# Mutating a minibinder against an ABC-type transport auxiliary lipoprotein

The starting design is an 87-residue minibinder that rests its second and third helices, and the loop between them, against an ABC-type transport auxiliary lipoprotein component domain-containing protein from Paracoccaceae. The structures and binding effects described here may be plausible, but all are computed, not measured.

Target: MTFPLGTKTLILSLLVCGTLAGCGDNSALYLVEPPLPGEELPNRLGRVELREVVLPQYATAPEVTMQEADGALRAQPYALWADAPAAAVTRVLAGQISALSGATAVPEPWPLSQGPDRELNIRVSQILAGADGLFHLSGQYFVTPVMGPGRDVARSFNISVPLEGQGPAAVAAAQARALQQLARQIAALD

Starting design: MSEFERHLEAVAELRAKAEEKLAEGNKGSLVEASELIIKAFDILESAVSVAPVVDDKALTDEDFDKLAEAQDRLKAAVRKLRKLQAQ

In silico complex, binder last:
Amino acid sequence: MTFPLGTKTLILSLLVCGTLAGCGDNSALYLVEPPLPGEELPNRLGRVELREVVLPQYATAPEVTMQEADGALRAQPYALWADAPAAAVTRVLAGQISALSGATAVPEPWPLSQGPDRELNIRVSQILAGADGLFHLSGQYFVTPVMGPGRDVARSFNISVPLEGQGPAAVAAAQARALQQLARQIAALD
Amino acid sequence: MSEFERHLEAVAELRAKAEEKLAEGNKGSLVEASELIIKAFDILESAVSVAPVVDDKALTDEDFDKLAEAQDRLKAAVRKLRKLQAQ
Repeated sequence: MTFPLGTKTLILSLLVCGTLAGCGDNSALYLVEPPLPGEELPNRLGRVELREVVLPQYATAPEVTMQEADGALRAQPYALWADAPAAAVTRVLAGQISALSGATAVPEPWPLSQGPDRELNIRVSQILAGADGLFHLSGQYFVTPVMGPGRDVARSFNISVPLEGQGPAAVAAAQARALQQLARQIAALD
Repeated sequence: MSEFERHLEAVAELRAKAEEKLAEGNKGSLVEASELIIKAFDILESAVSVAPVVDDKALTDEDFDKLAEAQDRLKAAVRKLRKLQAQ
């Protein structure tokens, strides 16, 4: 009987095809692209290298998540971030800080011949659409001089913005507003 | 009084008014509380985005502490609103 061997091969092939068919082929992609600010603060930061932002594990996945009433985080069906979350957050913050202050804020690796004045490290503790109807962005950032004089800055941030509207689009819009506020706080440093 | 401090004072006044509406607890008062809270969040955002430009100065460590406290109090008001809306 040659069927048993061929049957096992077919079952294995169907299992592989089945697992691949479970991917979200038809998902909407959501951008977090806050508008660049029109007005500038004084350039107190100079040249700033942003390390890629450290995100909590649940925020590194491509799926847009929302917190449910029981506290569970649930991936929204057919809703993905358009870019890798850590890289996208880093790029948005660098662009916002640069536009706000005229600083040269650039994600690592540093691309210019004259080195950076400061390094910016951001460690996010919370970045989520909460069951309380707020988007939460909290963590710590560190601004350190690379060479020469200046003080270390270590500061906690705890930003919340209302979710307006429903679903993943409201999450993306709220995240954009929260990132603008964080960029404002960093650009407003003494 | 700086523009930053003026913004935070306005946030505190709106939050206090919203808390009065939450204490009334009826459907109309909860709608009013929601509107006051949203306006307070908009003004809080302006304290970071607009006030440093108008004041032409950096935010101090004390200013960041005040901002964090104002944020926490608004978050508490939202949680109370959500709880009352669920009743």

The binder's second helix meets a target helix at Gln181, Arg184 and Gln185. Its loop reaches target Arg44, Ala188 and Asp190, and its third helix follows the target strand from Arg155 to Ser160.

## Leucine in place of Glu45, tryptophan in place of Pro52, alanine in place of Val53

What do these second-helix mutations do?

Prediction: The design ranks far lower than the start, with no reliable pose. Glu45 originally lies against target Gln181, while Pro52 and Val53 only graze the target. The mutations' effects cannot be separated.

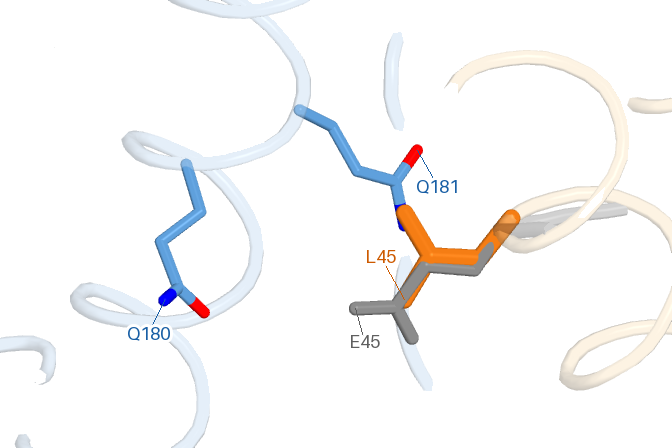
Leucine (orange) in place of Glu45 (gray), overlaid on the earlier pose, with target Gln180 and Gln181 (blue). These views use one predicted model apiece and draw its polar contacts as dashes; only those that persist from model to model count as bonds in the text.

## Glutamate in place of Lys57

Does reversing a charge in the binder's loop matter?

Prediction: Predicted affinity rises sharply, and the mutation is kept. Both side chains merely brush target Arg44, so contacts alone do not explain the gain. A negative charge may suit that arginine's surroundings better.

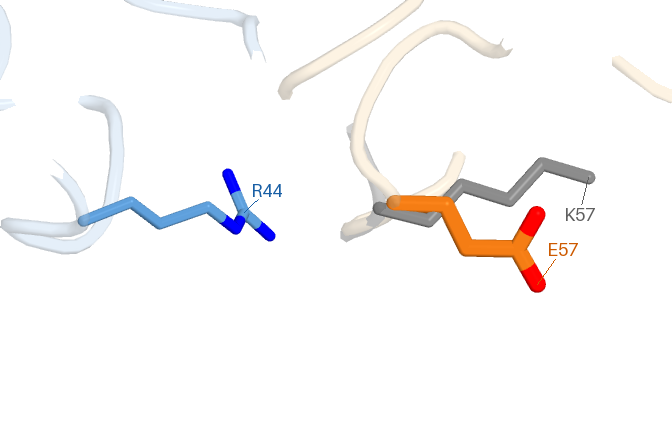
Glutamate in place of Lys57, with target Arg44.

## Proline in place of Lys27, leucine in place of Ile38, asparagine in place of Ala68

What follows from mutating both contacting helices?

Prediction: This design ranks higher and becomes the best design so far. None of the old residues steadily touches the target, nor does Pro27. Leu38 now rests on target Pro162, and Asn68, in the third helix, hydrogen-bonds to the backbone of target Ser156 and Asn158. An amide suits exposed strand backbone, though no single mutation can be credited.

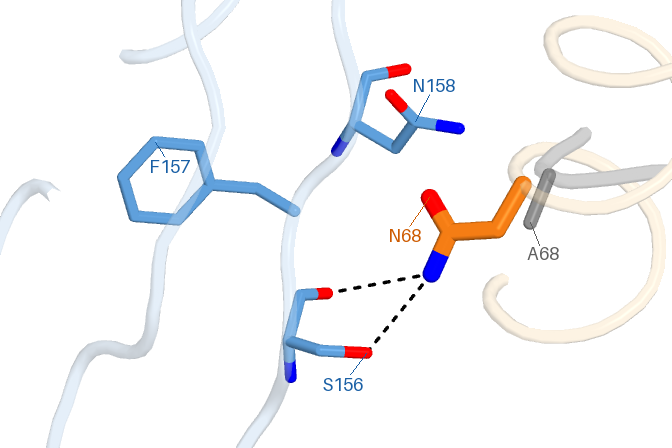
Asparagine in place of Ala68, with target Ser156, Phe157 and Asn158.

## Isoleucine in place of Leu59

How does an isomer fare in the loop?

Prediction: It is expected to reduce affinity, so Leu59 stays. Both residues contact target Ala188 and form a backbone hydrogen bond with it. The contacts leave the loss unexplained, although isoleucine's branching near the backbone might strain the loop.

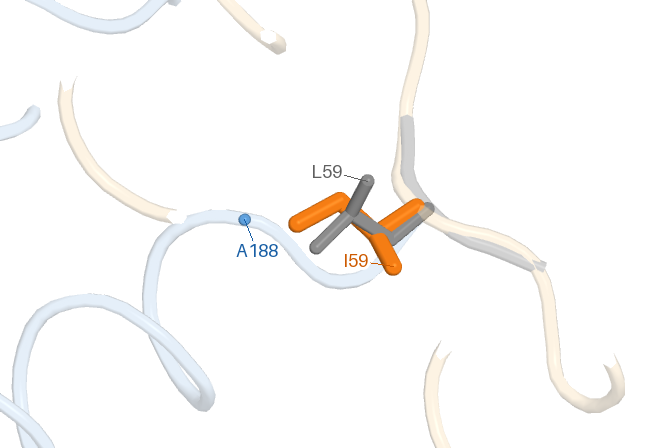
Isoleucine in place of Leu59, with target Ala188.

## Arginine in place of Ala58, histidine in place of Asn68

What happens with larger side chains here?

Prediction: Predicted affinity falls steeply, and neither is kept. Ala58 sits against target Arg44 and Asp190. Arginine forms a salt bridge with the aspartate but brings like charges together. His68 loses asparagine's bonds to the target strand, and binder Leu59 releases target Ala188. Any of these could contribute.

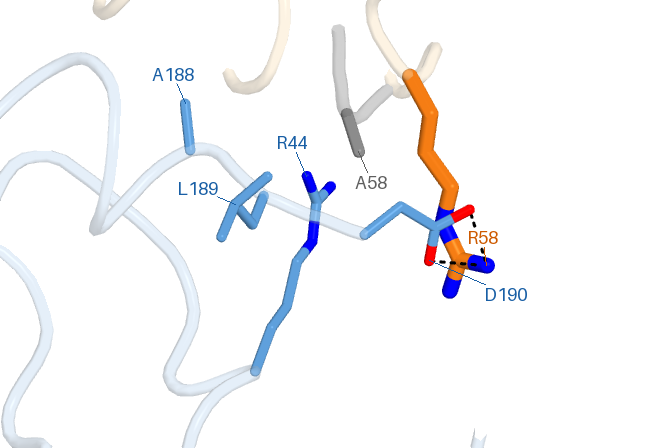
Arginine in place of Ala58, with target Arg44, Ala188 and Asp190.

## Leucine in place of Glu45, aspartate in place of Ala58, tyrosine in place of Phe64

How does this combination compare with the best design so far?

Prediction: It ranks much lower and finds no dependable placement. Beforehand, Glu45 meets target Gln181, Ala58 meets target Arg44 and Asp190, and Phe64 nestles among target Arg155, Gln185 and Leu189. Altered polarity at any of these sites might be responsible.

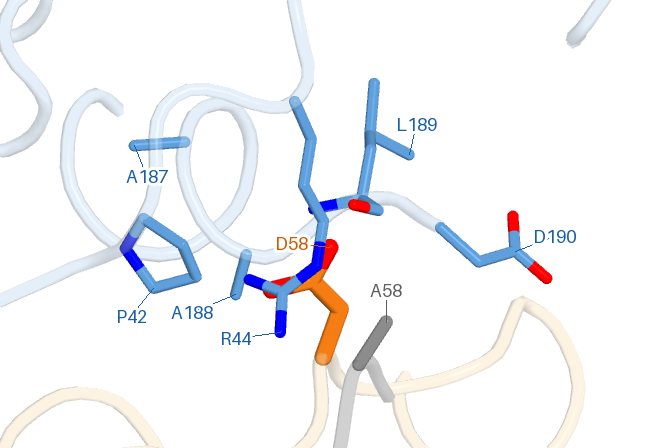
Aspartate in place of Ala58, overlaid on the earlier pose, with target Arg44 and Asp190.

## Glutamate in place of Phe64, tyrosine in place of Arg82

What if both ends of the third helix change?

Prediction: Predicted affinity is far lower, and the pose is uncertain. Glutamate puts charge where Phe64 meets the target's nonpolar Leu189, a plausible cost. Losing Arg82, which touches target Asp132 and bonds to the target backbone at Ala131, may also matter.

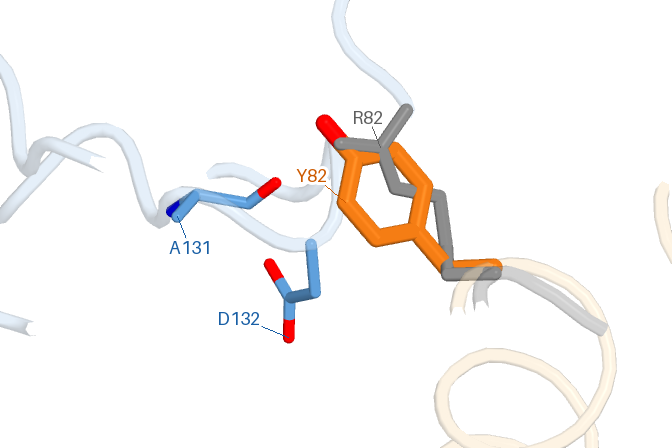
Tyrosine in place of Arg82, overlaid on the earlier pose, with target Ala131 and Asp132.

## Arginine in place of Gln71, glutamate in place of Val78

What do new charges along the third helix do?

Prediction: They are expected to reduce affinity greatly, and no convincing complex emerges. Gln71 hydrogen-bonds to the backbone of target Ser160, while Val78 touches target Asp132 and Leu134. Longer, charged replacements may fit these close contacts poorly.

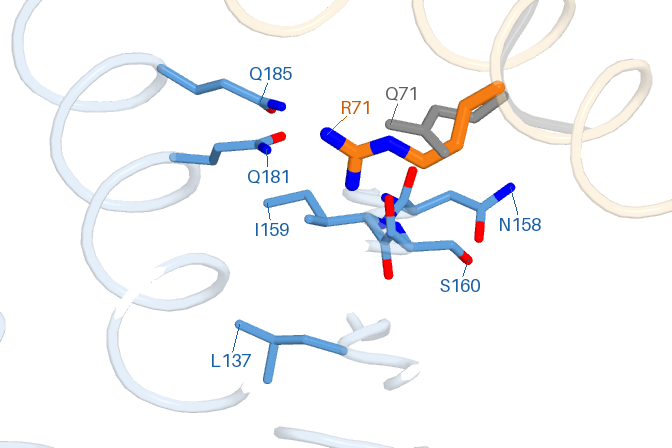
Arginine in place of Gln71, overlaid on the earlier pose, with target Asn158, Ile159 and Ser160.

## Methionine in place of Glu45

What happens when this second-helix position changes alone?

Prediction: The design ranks far lower. Methionine keeps the contact with target Gln181 and adds target Val161, so extra contact is not enough. Glutamate's charge probably matters near target Arg177, which also fits both leucine-bearing designs at this position.

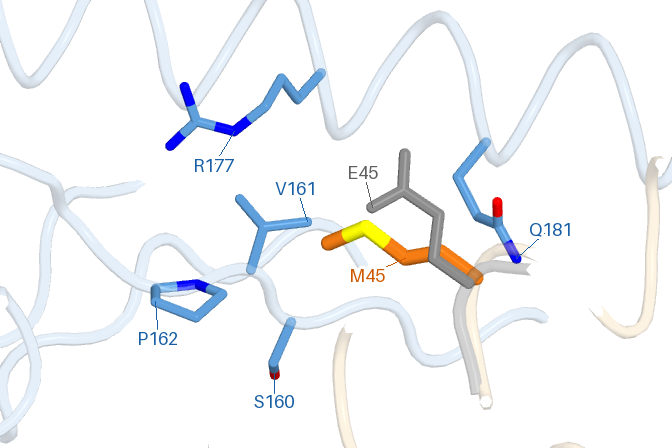
Methionine in place of Glu45, with target Val161, Arg177 and Gln181.

## Aspartate in place of Ala58, leucine in place of Phe64, arginine in place of Gln71

How do these loop and third-helix mutations fare together?

Prediction: Predicted affinity falls a long way, and the binder cannot be placed reliably. It gives up a small residue beside target Asp190, a ring against target Arg155 and an amide bonded to target Ser160. Which loss dominates is unclear.

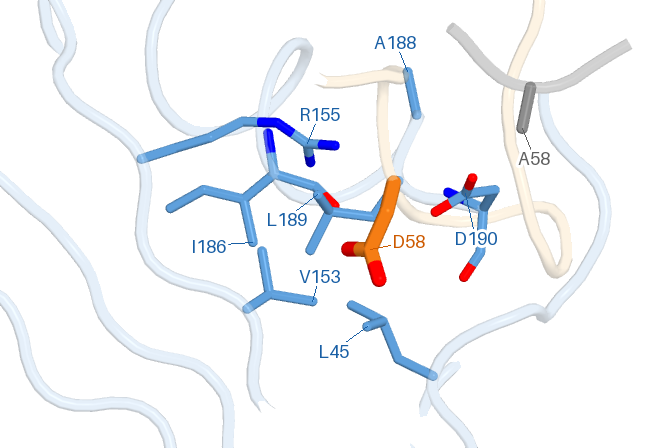
Aspartate in place of Ala58, overlaid on the earlier pose, with target Ala188, Leu189 and Asp190.

## Aspartate in place of Ala58, tyrosine in place of Phe64

What does this pair do with binder Glu45 retained?

Prediction: It ranks far below the best design so far. Asp58 gains a salt bridge to target Arg44 but adjoins the target's acidic Asp190. Tyr64 keeps target Arg155 while losing Gln185 and Leu189, perhaps because its hydroxyl displaces the ring. Binder Phe41 also loses target Leu134 and Ser160.

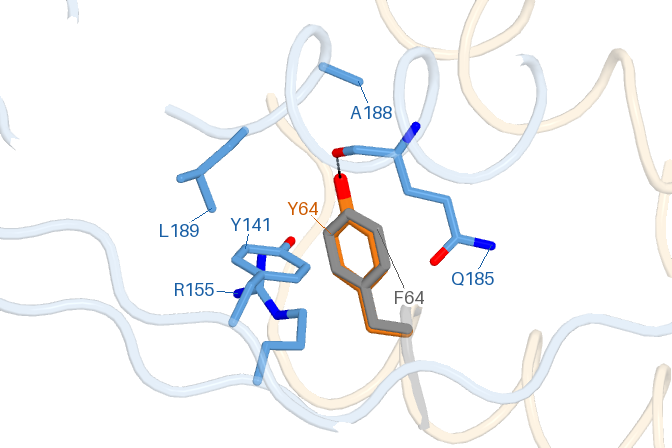
Tyrosine in place of Phe64, with target Arg155, Gln185 and Leu189.

## Glutamine in place of Glu45, phenylalanine in place of Val48, threonine in place of Val53

What comes of reshaping the second helix's contact face?

Prediction: Predicted affinity is much lower. Gln45 still touches target Gln181, but without a charge. Phe48 adds that same contact to valine's contacts with target Arg184 and Gln185, and Thr53 loses valine's hold on target Glu40. Lost charge would fit the other Glu45 replacements, though it is not isolated here.

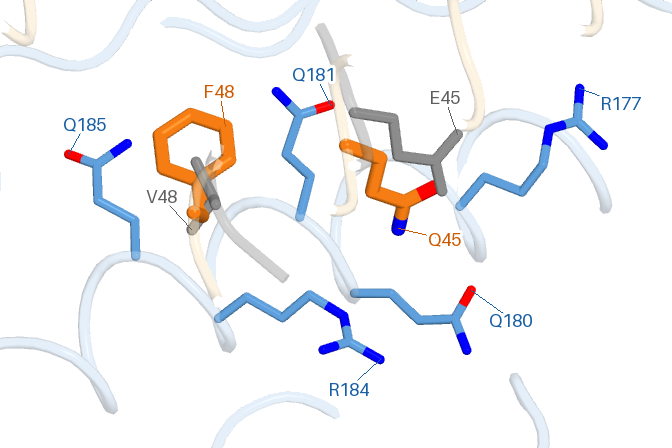
Phenylalanine in place of Val48 and glutamine in place of Glu45, with target Gln181, Arg184 and Gln185.

## Asparagine in place of Lys75, tyrosine in place of Arg79

What if the third helix sheds two positive charges?

Prediction: The pair is expected to enhance affinity, and both carry forward. Lys75 touches target His136 and Ser160 and hydrogen-bonds to target Asn158, whereas Asn75 bonds to Ser160. Neither Arg79 nor Tyr79 makes lasting contact here. The shorter amide may suit the strand, but its share is unknown.

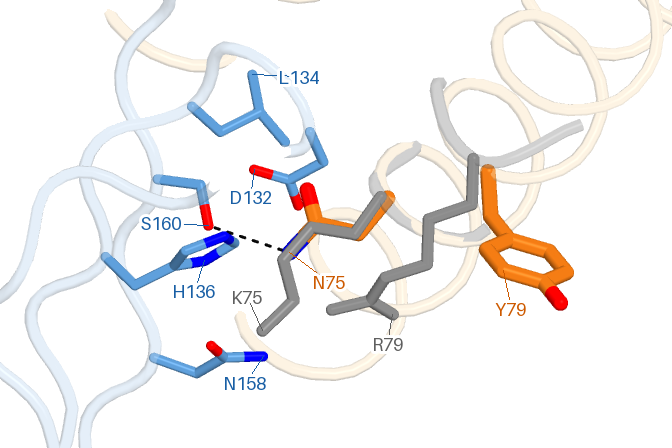
Asparagine in place of Lys75 and tyrosine in place of Arg79, with target His136, Asn158 and Ser160.

## Lysine in place of Ala58

What does a positive charge alone do at this loop position?

Prediction: The ranking is about level, so alanine stays. Lysine keeps target Asp190 but leaves target Arg44, while contacts elsewhere come and go. Charge alone therefore seems unlikely to explain the earlier arginine and histidine result.

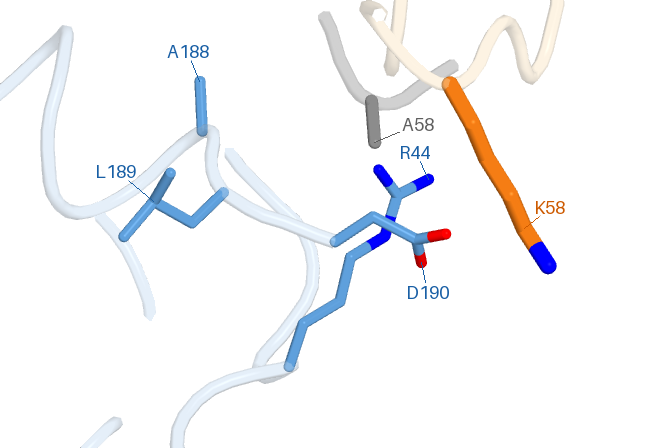
Lysine in place of Ala58, with target Arg44 and Asp190.

## Proline in place of Ala58

Does a more rigid loop residue matter?

Prediction: Predicted affinity is essentially unchanged, and alanine again stays. Proline touches the same target residues, Arg44 and Asp190, suggesting that the loop accommodates its ring.

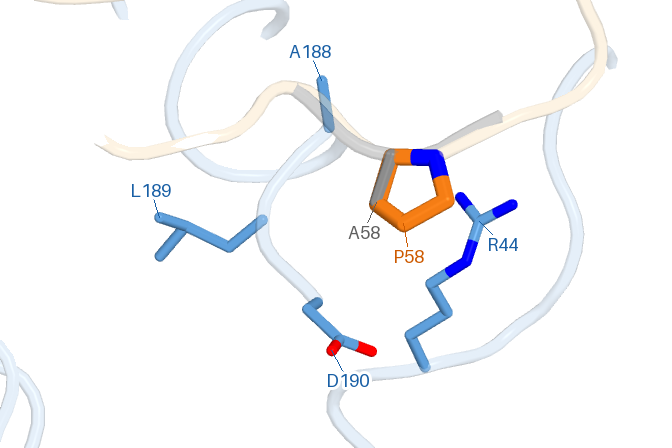
Proline in place of Ala58, with target Arg44 and Asp190.

## What does this target want from a binder?

The best design overall ranks far higher than the start and carries Pro27, Leu38, Glu57, Asn68, Asn75 and Tyr79.

Final design: MSEFERHLEAVAELRAKAEEKLAEGNPGSLVEASELILKAFDILESAVSVAPVVDDEALTDEDFDKLNEAQDRLNAAVYKLRKLQAQ

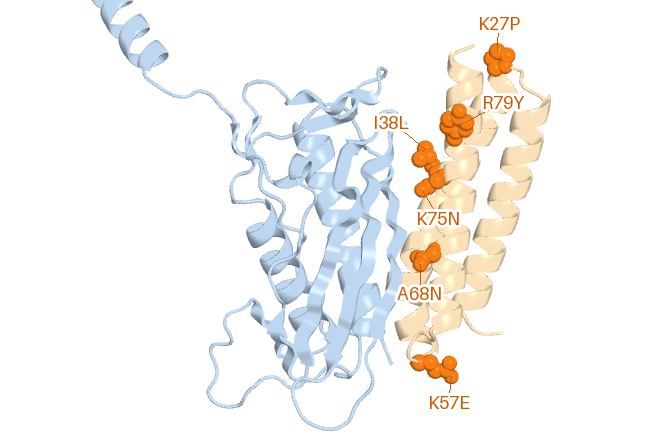
The final complex, with the target pale blue, the binder pale orange and side chains that differ from the start as orange spheres.

The predictions favor acidic binder residues near target arginines: Glu45, which finally forms a salt bridge with target Arg177, and Glu57 near target Arg44. They also favor Leu59 against target Ala188. Single mutations support all three.

With less direct support, they favor nonpolar Leu38 and Phe41 at target Pro162, Val48 against the target helix, Phe64 at target Leu189 and Val78 at target Leu134. The binder's amides Asn68, Gln71 and Asn75 supply hydrogen bonds along the target strand.

On the binder, position 58 accepts alanine, lysine or proline. The predictions argue against a nonpolar residue at 45, lysine at 57 and isoleucine at 59. Replacing Phe64, enlarging Val48, placing aspartate at 58 or adding charge at 71 or 78 also looks unfavorable, though each is seen only alongside other mutations.